Biochemist: The target is a bacterial ABM domain-containing protein: MIVRLWHGKTSTENAEAYMNYIMQTGVKDYRATPGNLNAQVWQKQEGDITHIWTVSWWVNIESIRAFAGKDYEKAKYYKEDKKYLLELEPTVQHYECFGEIR

The starting binder is an antibody Fv: VH: EVQLVESGGGLVKPGGSLRLSCAASGFTFSKYFMHWVRQTPEKRLEWVATIIPINNQKYFPDSVKGRFTISRDNAKNSLYLQMNSLRAEDTAVYYCARGFWYGDSPIAFTMDVWGQGTTVTVSS VL: DIVMTQTPLSLSVTPGQPASISCKSSQRVVNFGGDSYLNWYLQKPGQSPQLLIYYASDRFSGVPDRFSGSGSGTDFTLKISRVEAEDVGVYYCMQVKKYPYTFGGGTKVEIK

How does it sit on the target?

Structural biologist: All the structures and binding effects here come from computation rather than experiment. Numbering is sequential along each chain, with H: and L: marking the antibody's heavy and light chains and no prefix for the target.

The heavy chain covers target G35 to L37 and V59, and its CDR-H3 continues past N60 onto the helix carrying E62 to A68. CDR-L1 meets the far end of that helix, while CDR-L3 lies against A32 and the loop residue P34. This design is our first parent sequence, and a variant takes over only by scoring above it.

Biochemist: What does L:N31V do in CDR-L1?

Structural biologist: It is predicted to bind far worse. The asparagine hydrogen-bonds to the R65 backbone and rests against A66 and F67. A valine side chain cannot make that bond, which may explain the loss, though the variant cannot be placed reliably on the target.

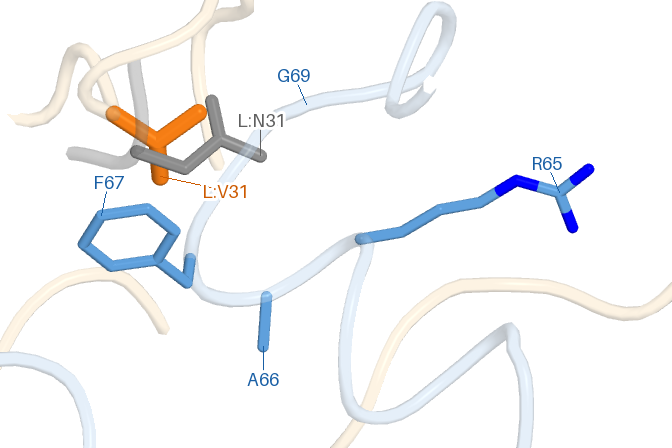
L:N31V beside target R65, A66 and F67, with the old side chain gray, the new one orange and target residues blue. Only one of the repeated predictions is pictured each time, with dashes for its possible hydrogen bonds; the text follows the consensus of the predictions, so the two can differ.

Biochemist: And histidine there, L:N31H?

Structural biologist: That also scores far below the parent sequence, and its binding mode is uncertain. Histidine can form hydrogen bonds, but its larger ring probably cannot match the amide's geometry at the R65 backbone.

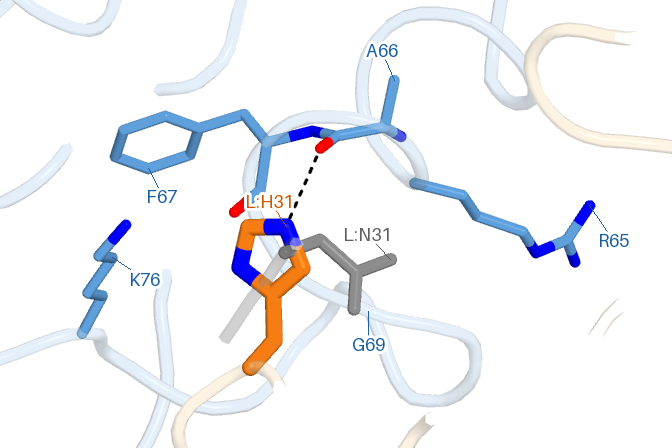
L:N31H near target R65, A66, F67 and K76.

Biochemist: What about L:Y99V in CDR-L3?

Structural biologist: It is expected to hurt. The tyrosine lies against P34, and its backbone hydrogen-bonds to that of A32. Valine's contacts are unclear, but it plausibly lacks the reach and flat surface that let an aromatic ring cover proline.

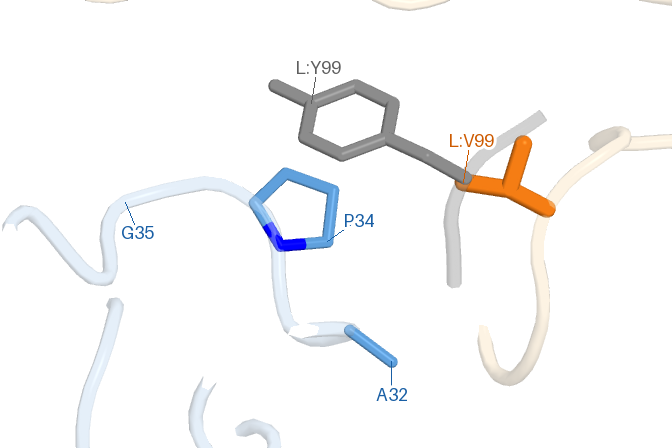
L:Y99V with target A32, P34 and G35.

Biochemist: How does L:V96W, in the same loop, fare?

Structural biologist: It scores below the parent sequence. The valine only grazes P34, and no dependable arrangement emerges with tryptophan. There may be too little room for so large a ring.

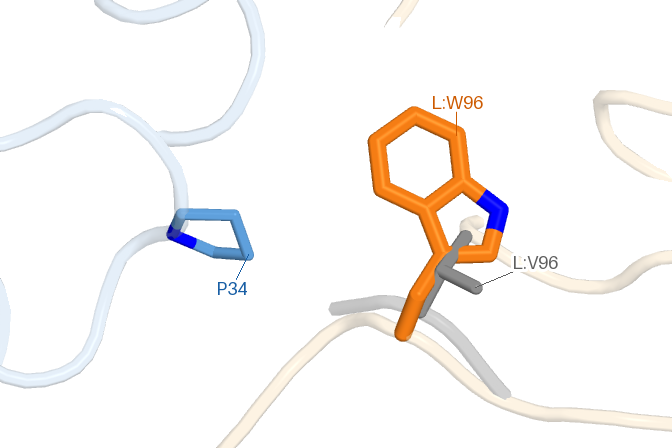
L:V96W near target P34, with the variant overlaid on the parent's pose.

Biochemist: Suppose H:F33L and L:F32R come together?

Structural biologist: The pair is predicted to bind worse. H:F33, in CDR-H1, covers G35 and V59. L:F32, in CDR-L1, nestles among F67, A68, K76 and Y78 and shares a backbone hydrogen bond with F67. Losing either ring could cost nonpolar packing, but the variant's placement is doubtful and the two effects cannot be separated.

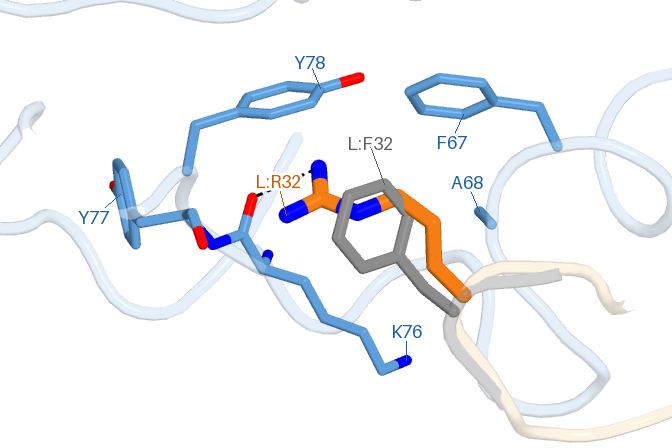
L:F32R among target F67, A68, K76 and Y78.

Biochemist: What happens with H:F100R in CDR-H3?

Structural biologist: It is predicted to bind better and becomes the parent sequence. Phenylalanine only brushes N60 and S63, whereas arginine hydrogen-bonds to both and lies along E62. A long, positive hydrogen-bond donor seems to suit this polar, acidic patch. Elsewhere, H:Q57 gains packing and a hydrogen bond with L37, and L:K98 forms a salt bridge with D29, while H:I54 loses contact with M1.

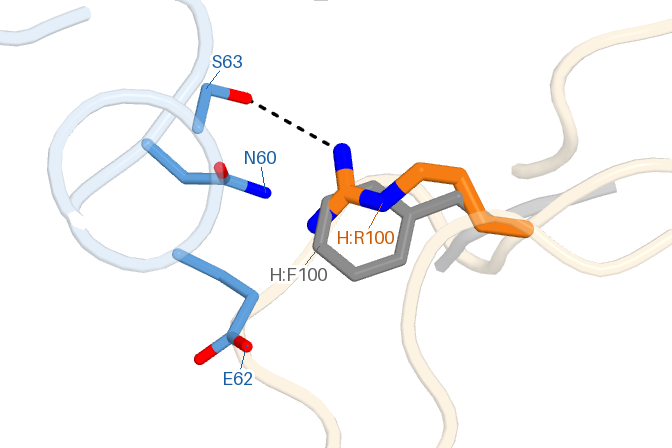
H:F100R with target N60, E62 and S63.

Biochemist: On that background, what about L:F32P with L:Y55F?

Structural biologist: Together they are expected to hurt badly, and the resulting complex is uncertain. Proline removes the ring that sits among F67, A68, K76 and Y78, and it may disturb the backbone bond to F67. In CDR-L2, phenylalanine lacks the hydroxyl with which L:Y55 bonds to E62. Either replacement could be responsible.

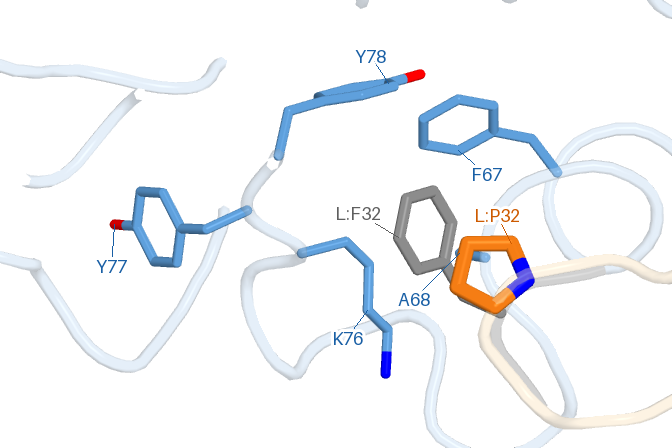
L:F32P overlaid on the parent's pose, near target F67, A68, K76 and Y78.

Biochemist: And H:F109R with L:Y37M?

Structural biologist: That variant scores far below the parent sequence. H:F109 in CDR-H3 contacts P34 and A66, and L:Y37 in CDR-L1 also leans on A66. These small nonpolar residues presumably favor rings over charged or flexible partners, but the new contacts are unresolved and neither replacement appears alone.

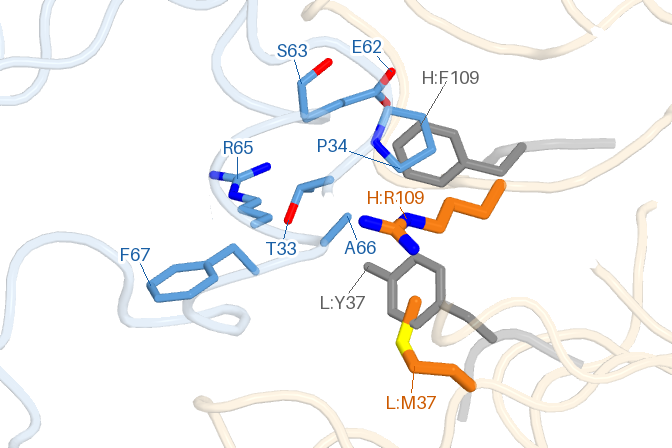
H:F109R and L:Y37M around target P34, E62, S63 and A66.

Biochemist: What does L:Y99W do?

Structural biologist: It is expected to help, and it is carried forward alongside H:F100R. Tryptophan keeps the backbone bond to A32 and the contact with P34, and adds packing against A32. Taken with the valine variant, this suggests that the position rewards a broad aromatic surface.

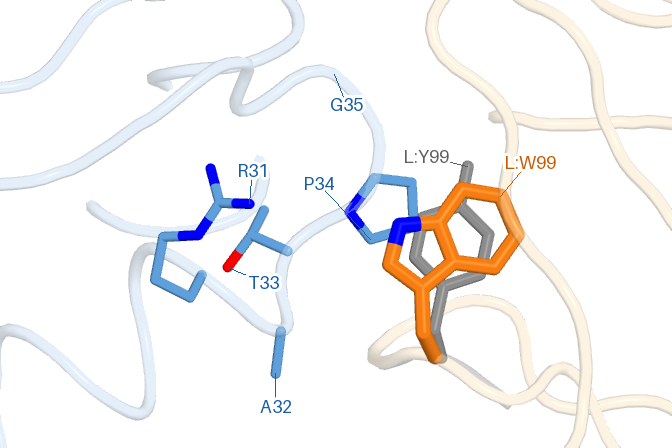
L:Y99W beside target R31 to G35.

Biochemist: How about nearby L:Y101F?

Structural biologist: It scores about level with the parent sequence, so tyrosine stays. Both rings rest on P34, which implies that the hydroxyl contributes little.

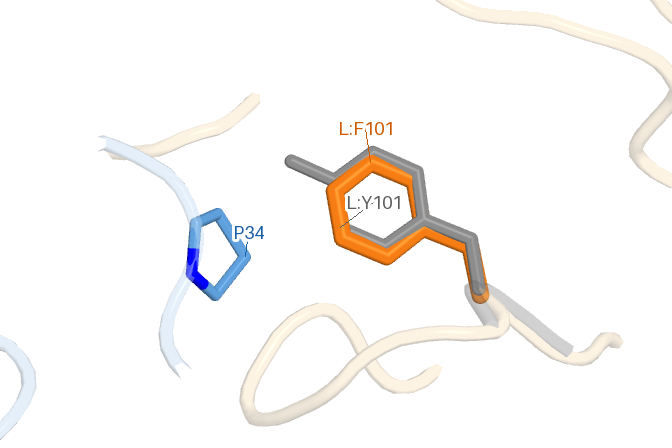
L:Y101F with target P34.

Biochemist: And L:K97A, also in CDR-L3?

Structural biologist: It is predicted to bind far worse. Lysine makes only glancing contact with A32, T33, P34 and A66, and alanine retains that except at A66. In the heavy chain, hydrogen bonds from H:Y102 to N60 and from H:D104 to I61 disappear. The long, positive side chain may help position the interface, but its direct contacts do not explain so large a drop.

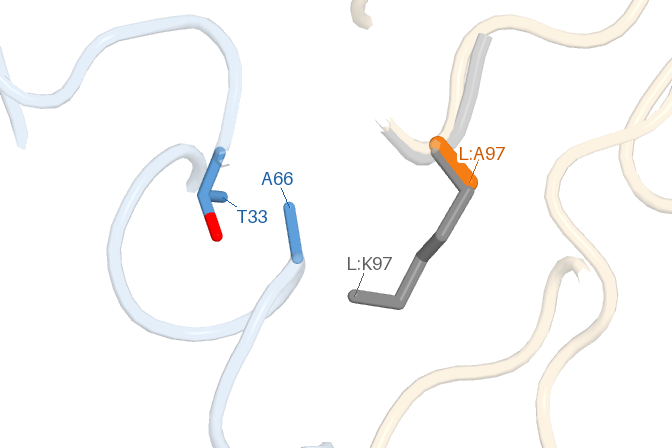
L:K97A near target T33 and A66.

Biochemist: What does L:F32G do by itself?

Structural biologist: It is expected to hurt greatly. Glycine leaves no side chain to fill the space among F67, A68, K76 and Y78, and its flexibility may loosen the backbone bond to F67. The variant has no trustworthy placement, but this single replacement shows that L:F32 matters to the prediction in its own right.

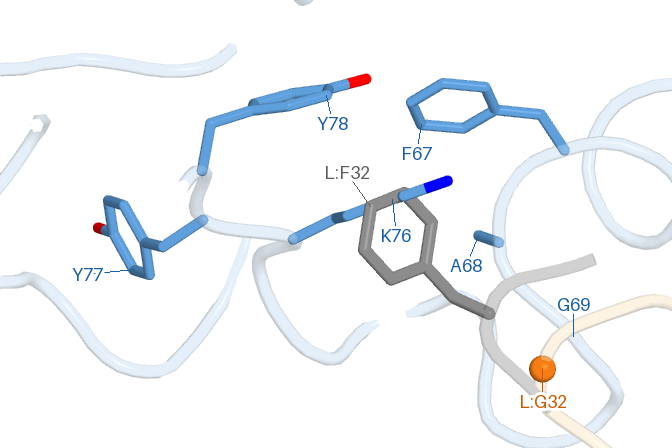
L:F32G among target F67, A68, K76 and Y78.

Biochemist: What about H:I54D combined with L:N31W?

Structural biologist: The combination scores far below the parent sequence, with no clear binding mode. In CDR-H2, aspartate puts a charge where isoleucine meets the nonpolar V59. Tryptophan puts a bulky ring where asparagine bonds to the R65 backbone. Both are plausible costs, and their shares are unknown.

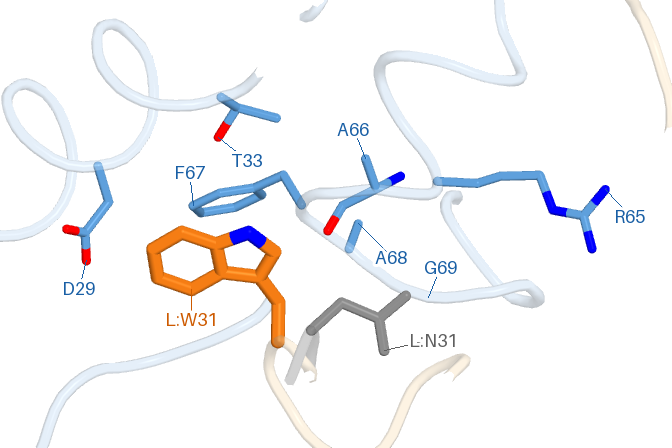
L:N31W near target D29, T33 and R65 to G69.

Biochemist: And L:N31F alone?

Structural biologist: It is predicted to bind much worse. Where the ring would sit is uncertain, but it cannot supply the hydrogen bond to R65. Extra nonpolar surface near A66 and F67 apparently does not compensate.

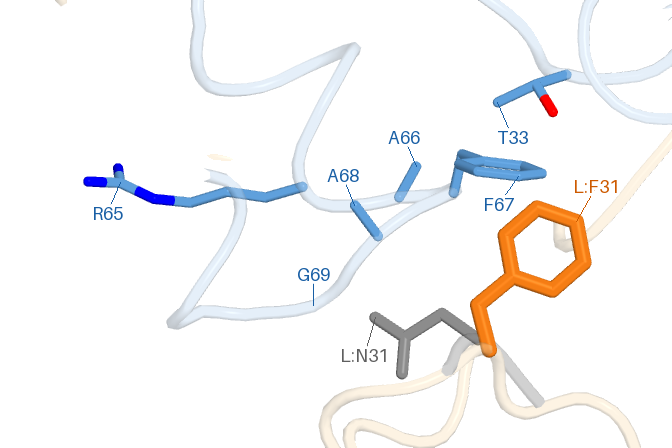
L:N31F near target T33 and R65 to G69.

Biochemist: What if that side chain is removed, with L:N31G?

Structural biologist: That too is expected to hurt severely, leaving the complex poorly defined. Excess bulk therefore cannot be the whole explanation at this position. Asparagine probably supplies both a well-aimed hydrogen bond to R65 and a close fit against A66 and F67.

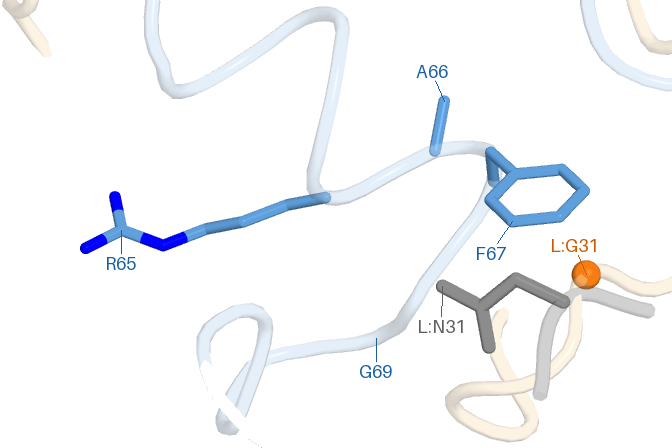
L:N31G beside target R65, A66, F67 and G69.

Biochemist: How does H:R100F with L:K97R fare?

Structural biologist: It scores above the parent sequence and takes its place. Where lysine only skims the surface, L:R97 forms a salt bridge with D29 and hydrogen bonds to T33 and the A66 backbone. Arginine's broad, charged tip can engage several acceptors at once, here linking two stretches of the target.

Meanwhile H:R100, which in this parent only brushes N60 and E62, returns to a phenylalanine lightly touching N60 and S63. H:Y102 gains a hydrogen bond to the M1 backbone, and H:D104 loses its bond to I61. The contacts make L:K97R a plausible source of the gain, but no variant isolates it, so the credit belongs to the pair.

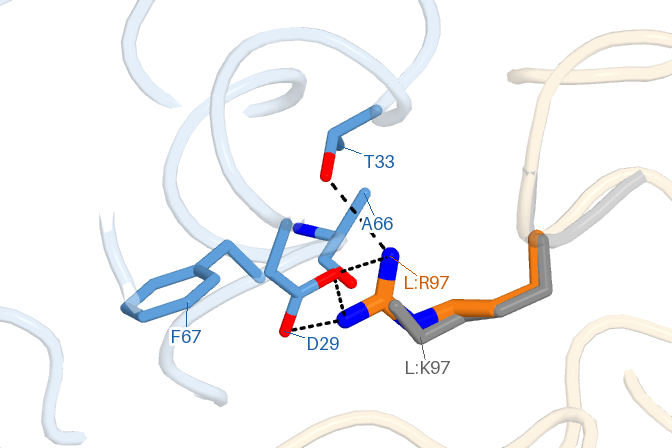
L:K97R with target D29, T33, A66 and F67.

Biochemist: Which design ranks highest overall?

Structural biologist: The one just described: VH: EVQLVESGGGLVKPGGSLRLSCAASGFTFSKYFMHWVRQTPEKRLEWVATIIPINNQKYFPDSVKGRFTISRDNAKNSLYLQMNSLRAEDTAVYYCARGFWYGDSPIAFTMDVWGQGTTVTVSS VL: DIVMTQTPLSLSVTPGQPASISCKSSQRVVNFGGDSYLNWYLQKPGQSPQLLIYYASDRFSGVPDRFSGSGSGTDFTLKISRVEAEDVGVYYCMQVRKWPYTFGGGTKVEIK

It differs from the start by L:K97R and L:Y99W, since H:F100 is restored. It is predicted to bind far better than the starting design, and its interface is modelled with confidence.

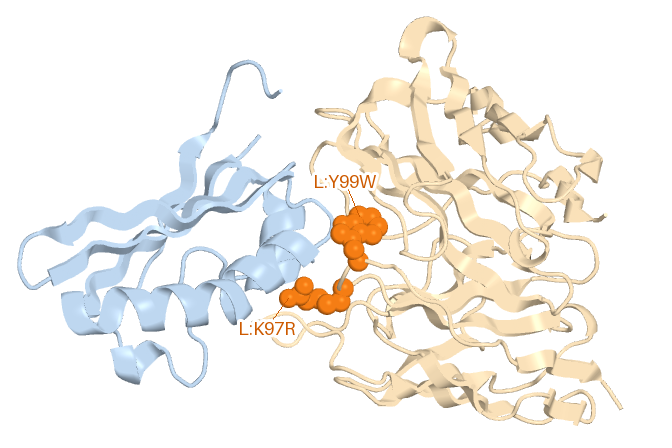
The whole final complex, with the target pale blue, the binder pale orange and the side chains changed by L:K97R and L:Y99W as orange spheres.

Biochemist: So what does this target want from a binder?

Structural biologist: The predictions favor aromatic rings on its nonpolar patches and well-placed hydrogen bonds around them. At the helix end, they favor asparagine at L:31 for the R65 backbone and phenylalanine at L:32 among F67, A68, K76 and Y78. Around A32 and P34, they favor tryptophan at L:99, accept either tyrosine or phenylalanine at L:101, and prefer valine to tryptophan at L:96.

The best design also has arginine at L:97, reaching D29, T33 and A66. Arginine at H:100 is expected to help in one background, but the best design does without it. The packing of H:F33, H:I54, H:F109 and L:Y37, and the bond from L:Y55 to E62, look worth keeping, though those positions change only in pairs.

The predictions argue against swapping L:N31 for valine, glycine or a ring, stripping the ring from L:32 or L:99, crowding L:96, or cutting L:97 back to alanine.